Scientist: The target is a DUF4397 domain-containing protein, or possibly one domain of it, and the binder is a nanobody.

Target sequence: MQIKKLLPLLLMLFACGKEATIKPPPKAAYLMFYNGAPDFYNAKSMVLVNNQHAGQLAYNDNGRGLIGAYNSSLYQFTDTGDFRIAFSDSTIKAAKITEGIYHFADKKHYTIYLADSLGFYETMYTSDDVNPDPGMAKIRLLHLSPDAGAVSLLLDKSAVKGIQDLHFRGVTDYIPVSPDVKPAIRIMNGDNQLVRKSFPLEAGKCYTMILRGYNNTPDGDVNKTLNLSTIINF

Starting nanobody: EVQLVESGGRLVRTGGSLRLSCAASGSISRIDRMGWFRQAPGKEREVVALIDFDQDYTWHADFVKGRFTISRDNAKNTVYLQMNSLKPEDTAVYYCAARDSRTYRTYWGQGTQVTVSS

Modelled complex:
């Protein structure tokens, strides 16, 4: 394959520690990556964009844990069009674990995920909302737990309409909710609480909450146990 | 290359039993685990059971625990899923999967349909 579209990804690589002093090209897509594969717990996944190294991610990592004031700190720009996204073991650089071909449209934001079921790896992507709702938080749920079954979400004992009957690899629409510095966030399977967590939900932010890991933890490995994480899309 | 062929799926009544088979052939020496997955209409594929060849370890999802059992016949390179006390919720296409221990490449069968009527 010809290496003719390296510049946007090379800029992402060379921009470490240096905020962009110029705006992205007029025509660009914006990508974030997340490792949601619990069986990759003890390794880092290398991310390849059209076979070019784009970064490495540990389990439950999107390359940054930082809250950005502007999306450029969490998303990196690239050309638009069809791209081959692959994940591989960082120690075996030619061995692809899984890959997909995704279309990236102008001015759109995407997250590309690594997921697995007991070492059987997959990839998927979402289109992300980066348009804040003044006075409200926006939340959605992404289900990356291979065995939790159908889930719903409660905020402070109230069911969130639009986050119900969600299955593995499912993602909801974004739902506006009231800001709360310490909400009780519960993931339910029927009447059974699977996970309870608290994350601040700030006005003007867009969150993807990620249900990850195993309800029936493999080999008792607590590092793979069912848990809830959040990433900030805006 | 590895080829996987599932068999045994059919229509059964609630409370019935089935045994699914997955025959593996080809370059199978590096296969370190096999599993059963299922996909109901309109839903994503989900893991049902796994057998790890290196550690003689089996795993079952909680929604099938006590009802389904994965097992292996080493002589025939065949993995089974014994399905007891079947429920309408178990209706799905069941897929066999195998993993290459070196590359982590996943091989899939074409699937076998299980339908559980009330």
């Amino acid at each position: 394959m010809q290496i003719k579209k390296l510049l946007p990804l090379l800029l992402m690589l060379f921009a470490c520690g240096k905020e962009a002093t110029i705006k992205p090209p007029p025509k660009a897509a914006y990508l974030m990556f997340y490792n949601g594969a619990p069986d990759f717990y003890n390794a880092k996944s290398m991310v390849l964009v059209n076979n070019q190294h784009a970064g490495q991610l540990a389990y439950n990592d999107n390359g940054r844990g930082l809250i950005g004031a502007y999306n450029s700190s969490l998303y990196q720009f690239t050309d638009t069009g069809d791209f081959r996204i692959a994940f591989s073991d960082s120690t075996i650089k030619a061995a692809k674990i899984t890959e997909g071909i995704y279309h990236f449209a102008d001015k759109k934001h995407y997250t590309i995920y690594l997921a697995d079921s007991l070492g059987f790896y997959e990839t998927m992507y979402t289109s992300d909302d980066v348009n804040p709702d003044p006075g409200m938080a926006k939340i959605r749920l992404l289900h990356l737990s291979p065995d939790a079954g159908a889930v719903s979400l409660l905020l402070d004992k109230s069911a969130v309409k639009g986050i119900q009957d969600l299955h593995f690899r499912g993602v909801t629409d974004y739902i506006p909710v009231s800001p709360d510095v310490k909400p009780a966030i519960r993931i339910m399977n029927g009447d059974n609480q699977l996970v309870r967590k608290s994350f601040p939900l700030e006005a003007g932010k867009c969150y993807t909450m990620i249900l990850r890991g195993y309800n029936n933890t493999p080999d008792g490995d607590v590092n793979k146990t069912l848990n809830l994480s959040t990433i900030i899309n805006f | 290359e590895v080829q996987l062929v599932e068999s045994g799926g059919r229509l059964v009544r609630t409370g019935g039993s089935l045994r699914l088979s997955c025959a593996a052939s080809g370059s199978i020496s590096r296969i370190d685990r096999m599993g059963w997955f299922r996909q109901a209409p309109g839903k994503e594929r989900e893991v049902v059971a796994l057998i790890d060849f290196d550690q003689d370890y089996t795993w079952h999802a909680d929604f099938v625990k006590g009802r389904f059992t994965i097992s292996r016949d080493n002589a025939k390179n065949t993995v089974y899923l014994q399905m007891n006390s079947l429920k309408p919720e178990d209706t799905a296409v069941y897929y066999c999967a195998a993993r290459d221990s070196r590359t982590y490449r996943t091989y899939w069968g074409q699937g076998t349909q299980v339908t559980v009527s009330s």

What is the site like?

Colleague: It centres on target residues Ser117 to Glu122, including the hydrophobic Leu118 and Phe120, with Asp89, Ile97, Asp147 and Arg169 around them. All structures and outcomes here are computed, not measured. Numbering runs sequentially along each chain, without an antibody scheme.

Scientist: Is the R33S mutant worse at binding than our first baseline, the starting nanobody?

Colleague: Yes, it is predicted to be far worse. The binder's Arg33, in CDR1, hydrogen-bonds to the backbone of target Leu118 and lies against Phe120. With serine, no reliable binding arrangement emerges, plausibly because it is too short to do either job.

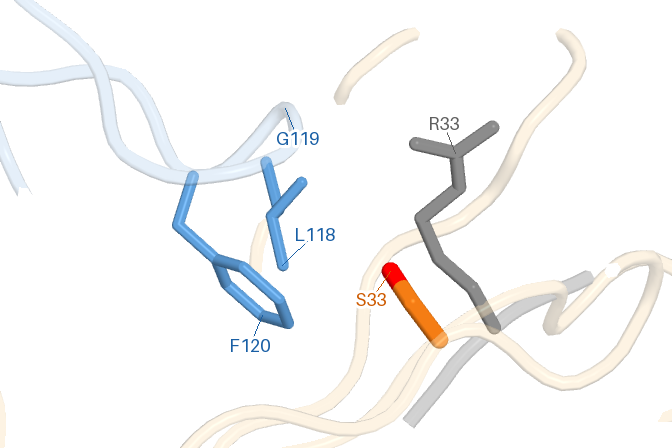
R33S beside target Leu118, Gly119 and Phe120, with the old side chain gray, the new one orange and target residues blue. In every panel, a dashed line is a polar contact in that particular model; some don't hold up in repeat predictions, and the text doesn't count them.

Scientist: What is the expected binding outcome of D52Y?

Colleague: Probably improved binding, so this becomes the baseline. The binder's Asp52, in CDR2, has no lasting target contact, while tyrosine grazes target Leu118. An aromatic ring may suit that hydrophobic neighbour better than a carboxylate. The contacts explain little, though, and binder Trp59 loses its contact with target Pro218.

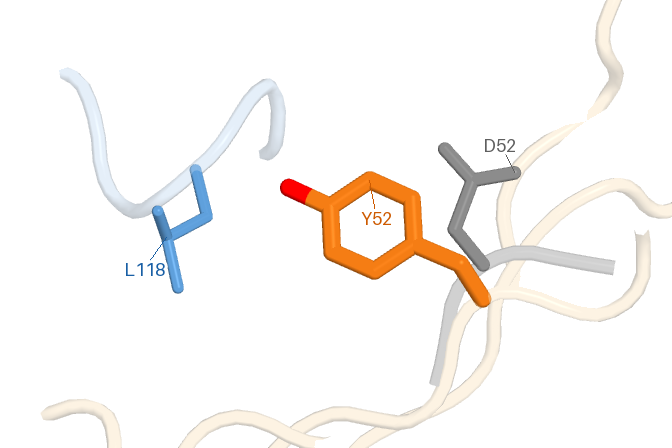
D52Y beside target Leu118.

Scientist: Could A97L boost affinity for the target?

Colleague: No, it is predicted to reduce binding. At the base of the binder's CDR3, alanine and leucine both contact target Phe120. Although binder Tyr57 gains contact with target Pro218, the larger leucine may crowd the phenylalanine ring. Alanine stays.

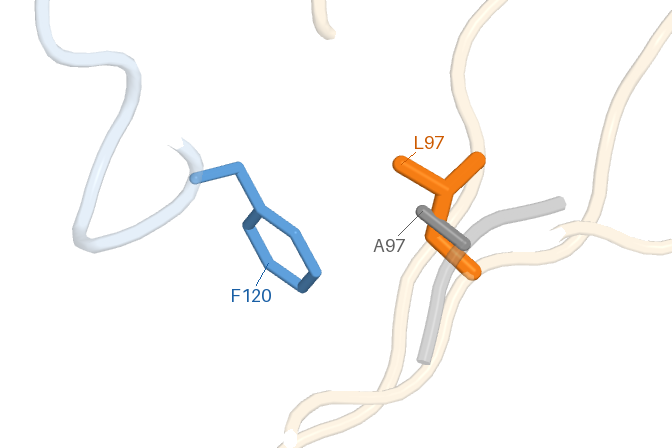
A97L beside target Phe120.

Scientist: Does the R99G mutant bind less well than the baseline?

Colleague: Yes, the prediction is far worse. The binder's Arg99, in CDR3, rests against target Phe120, and the glycine mutant cannot be placed with confidence. Removing the side chain presumably uncovers the ring and may also loosen the loop.

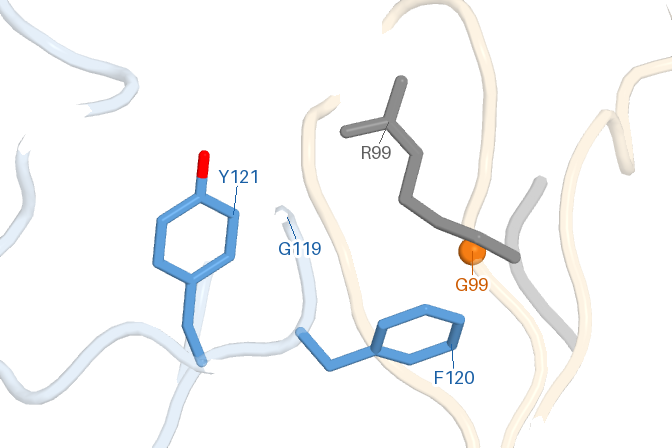
R99G beside target Gly119, Phe120 and Tyr121.

Scientist: What should we expect from Y104R?

Colleague: Improved binding is predicted, and the mutation joins D52Y in the baseline. The binder's Tyr104, in CDR3, contacts target Asp89 and Ile97. Arginine keeps both, forms a salt bridge with Asp89, lies against target Phe40 and Tyr121, and hydrogen-bonds to Tyr121 and the Asp39 backbone. Its long stem and charged tip seem suited to this partly hydrophobic, partly acidic patch.

Nearby, binder Arg99 and Thr103 gain contacts with target Gly119 and Ala95, respectively, and binder Thr106 pairs backbone to backbone with target Ile97. The gains apparently outweigh two losses: binder Val47 leaves target Pro146, and binder Trp59 drops its hydrogen bond to target Asn216.

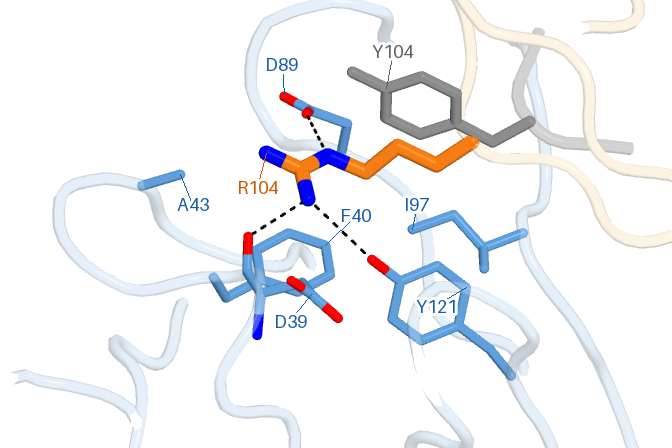
Y104R among target Asp39, Phe40, Asp89, Ile97 and Tyr121.

Scientist: Could W59R strengthen binding?

Colleague: No, computed binding falls sharply. The binder's Trp59, in CDR2, lies against target Leu118 and Asp147. Arginine still touches Leu118, forms a salt bridge with Asp147 and hydrogen-bonds to the target's Asn216 backbone, while binder Val47 loses target Ser117. The new polar bonds apparently cannot replace the broad ring.

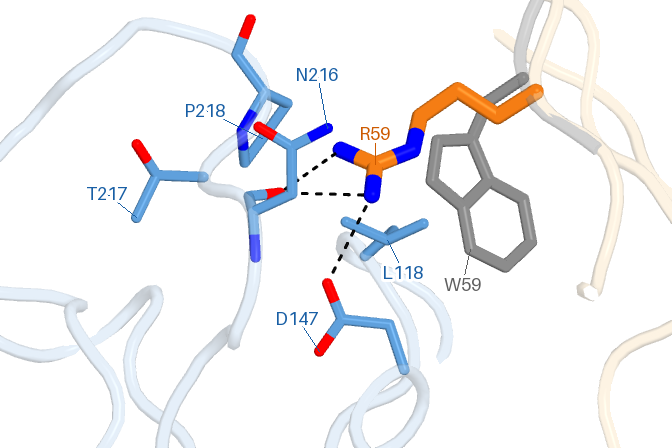
W59R near target Leu118, Asp147, Asn216 and Pro218.

Scientist: Is R99W worse than the baseline?

Colleague: Yes, it is predicted to bind far worse. The binder's Arg99 now contacts target Gly119 and Phe120, whereas tryptophan yields no dependable complex. A rigid, bulky ring may not fit where a flexible chain does.

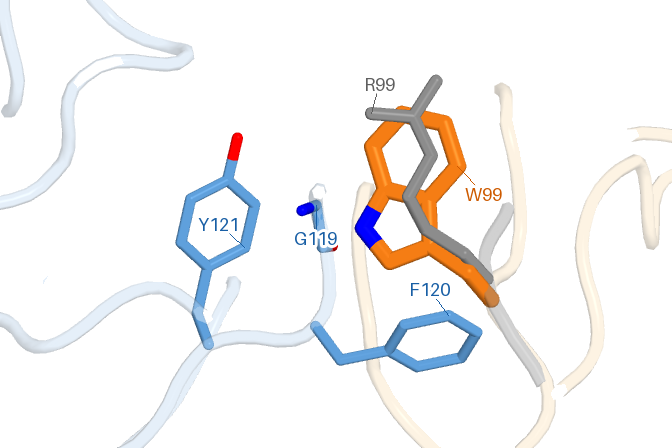
R99W beside target Gly119, Phe120 and Tyr121.

Scientist: What is the expected outcome of Y52R?

Colleague: Probably diminished binding. The binder's Tyr52 brushes target Leu118 and Pro218, but arginine finds no steady partner. In CDR3, Thr103 also loses target Ala95, and Arg104 loses target Phe40 and its hydrogen bond to Asp39, so the effect may spread beyond CDR2.

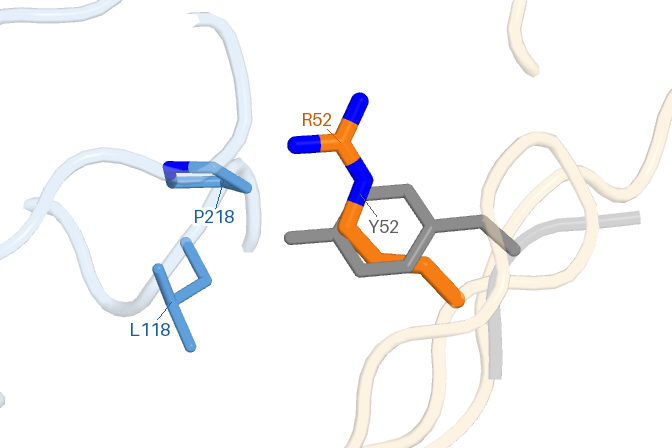
Y52R near target Leu118 and Pro218.

Scientist: Could Y52A improve affinity?

Colleague: No, it is expected to weaken binding. Alanine gives up the light contacts with target Leu118 and Pro218. Since tyrosine outranks aspartate, arginine and alanine here, its benefit probably comes from the ring itself, beyond simply removing a charge.

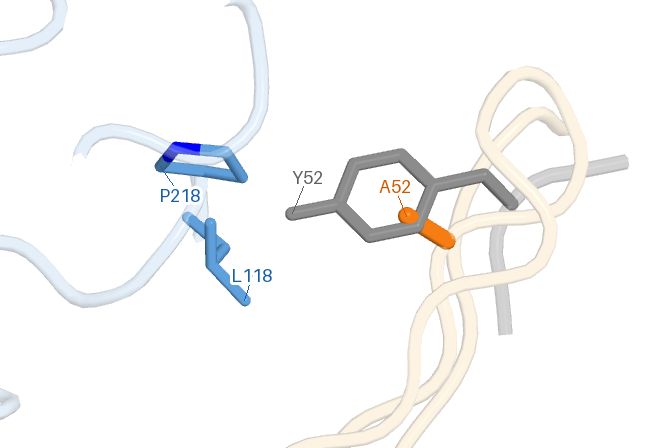
Y52A near target Leu118 and Pro218.

Scientist: Is the Y57V mutant a poorer binder than the baseline?

Colleague: No, it is predicted to be about equivalent. The binder's Tyr57, in CDR2, only skims target Pro218, and valine makes no persistent contact, so there seems little to lose. The baseline keeps tyrosine.

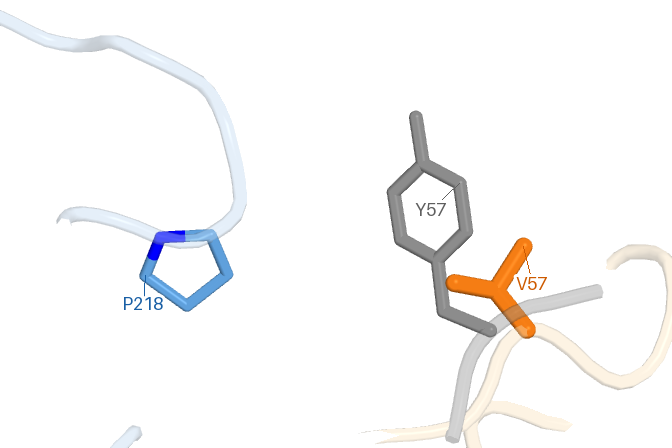
Y57V near target Pro218.

Scientist: What is R104P expected to do?

Colleague: Probably diminish binding greatly, with no convincing placement on the target. Proline cannot supply arginine's salt bridge to target Asp89 or its hydrogen bonds to Asp39 and Tyr121. It also constrains the backbone, which could distort CDR3.

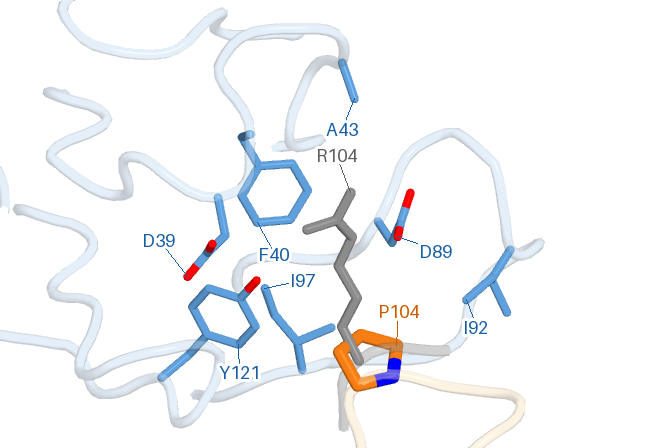
R104P among target Asp39, Phe40, Asp89, Ile97 and Tyr121.

Scientist: Could L50V boost binding?

Colleague: Yes, predicted binding improves, and the mutation enters the baseline. At this CDR2 position, leucine and valine both contact target Leu118 and Phe120, so the contacts do not explain the gain. The shorter hydrophobic side chain may simply fit more comfortably.

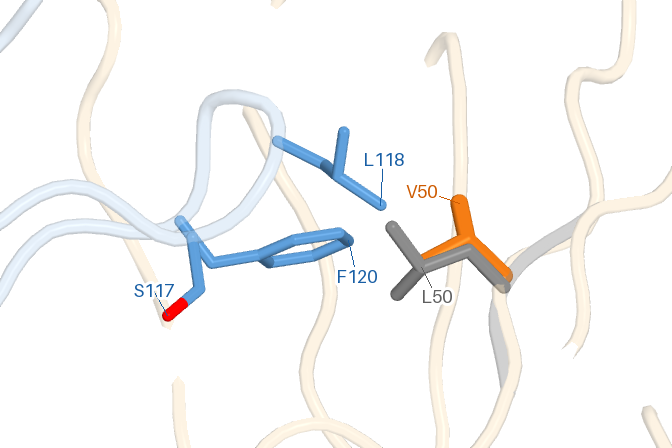
L50V beside target Ser117, Leu118 and Phe120.

Scientist: Is R99K worse at binding than that baseline?

Colleague: No, it is computed to be about the same, and arginine stays. Lysine preserves the contacts with target Gly119 and Phe120. Taken with glycine and tryptophan, this suggests a need for a long, flexible chain, perhaps with a positive charge.

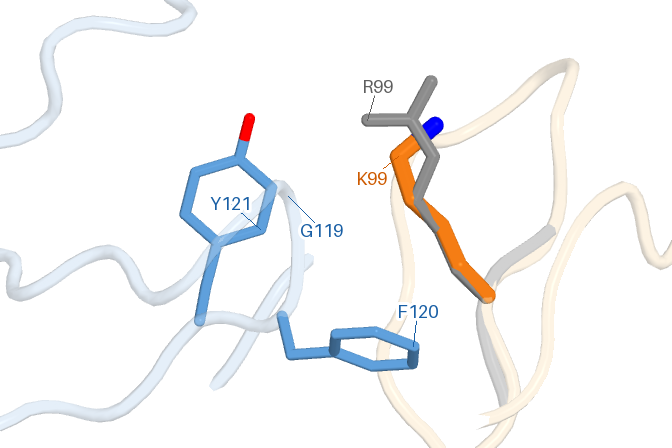
R99K beside target Gly119, Phe120 and Tyr121.

Scientist: What is the expected effect of W59H?

Colleague: Probably weaker binding. In this baseline the binder's Trp59 rests on target Leu118, and histidine does too. The partner is unchanged, but a smaller, more polar ring may cover it less well, which also fits the arginine result at this position.

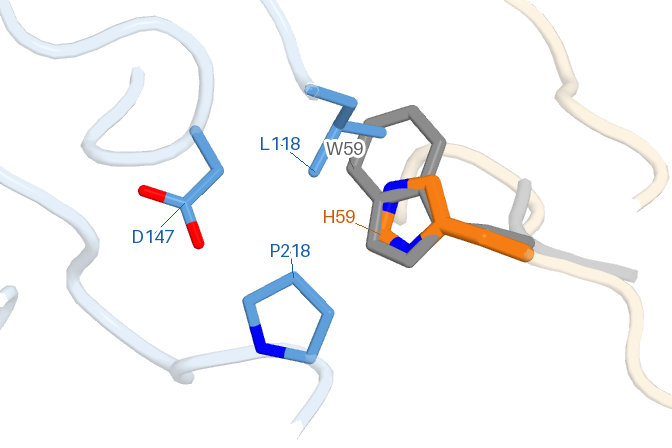
W59H near target Leu118, Asp147 and Pro218.

Scientist: Could R105W raise affinity?

Colleague: No, modelled binding is far poorer, and the mutant's position on the target is uncertain. The binder's Arg105, in CDR3, only brushes target Lys96 and Ile97, too little to explain such a drop. Tryptophan might clash or reshape the loop carrying binder Arg104.

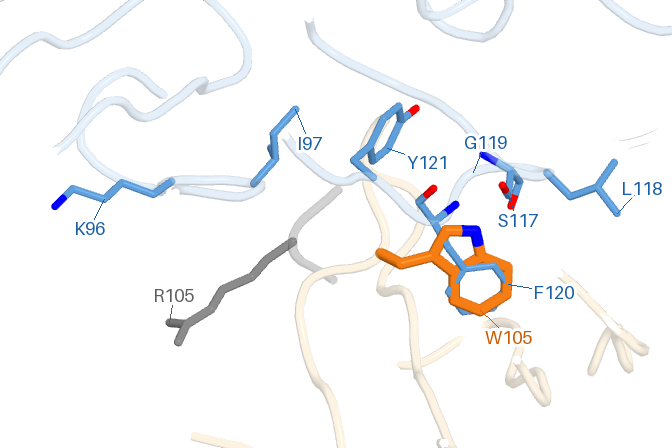
R105W laid onto the earlier design's pose, near target Lys96, Ile97 and Ser117 to Tyr121.

Scientist: Which design ranks highest overall?

Colleague: The L50V+D52Y+Y104R mutant, which is predicted to bind far better than the start and has a confidently modelled interface.

Its sequence is: EVQLVESGGRLVRTGGSLRLSCAASGSISRIDRMGWFRQAPGKEREVVAVIYFDQDYTWHADFVKGRFTISRDNAKNTVYLQMNSLKPEDTAVYYCAARDSRTRRTYWGQGTQVTVSS

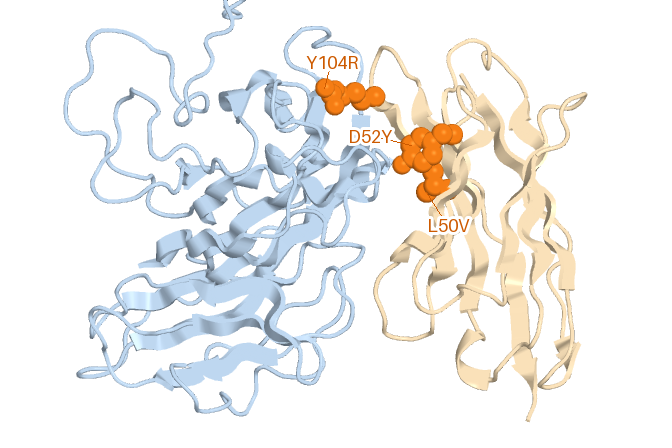
The whole final complex, with the target pale blue, the binder pale orange and the side chains that differ from the start as orange spheres.

Scientist: So what does this target want from a binder?

Colleague: The predictions favor a close fit around target Leu118 and Phe120. On the binder, that means arginine at 33, a compact valine at 50, a broad tryptophan at 59, a small alanine at 97, and arginine or lysine at 99. They also favor binder Arg104 reaching target Asp89 and its neighbours, with framework Glu44 and Arg45 forming salt bridges to target Arg169 and Glu122, respectively. At the edge, binder position 52 prefers tyrosine, while 57 accepts tyrosine or valine.

They argue against bulky replacements at binder positions 97, 99 and 105, stripping the long side chains from 33 or 99, placing proline at 104, or trading the ring at 59 for a salt bridge.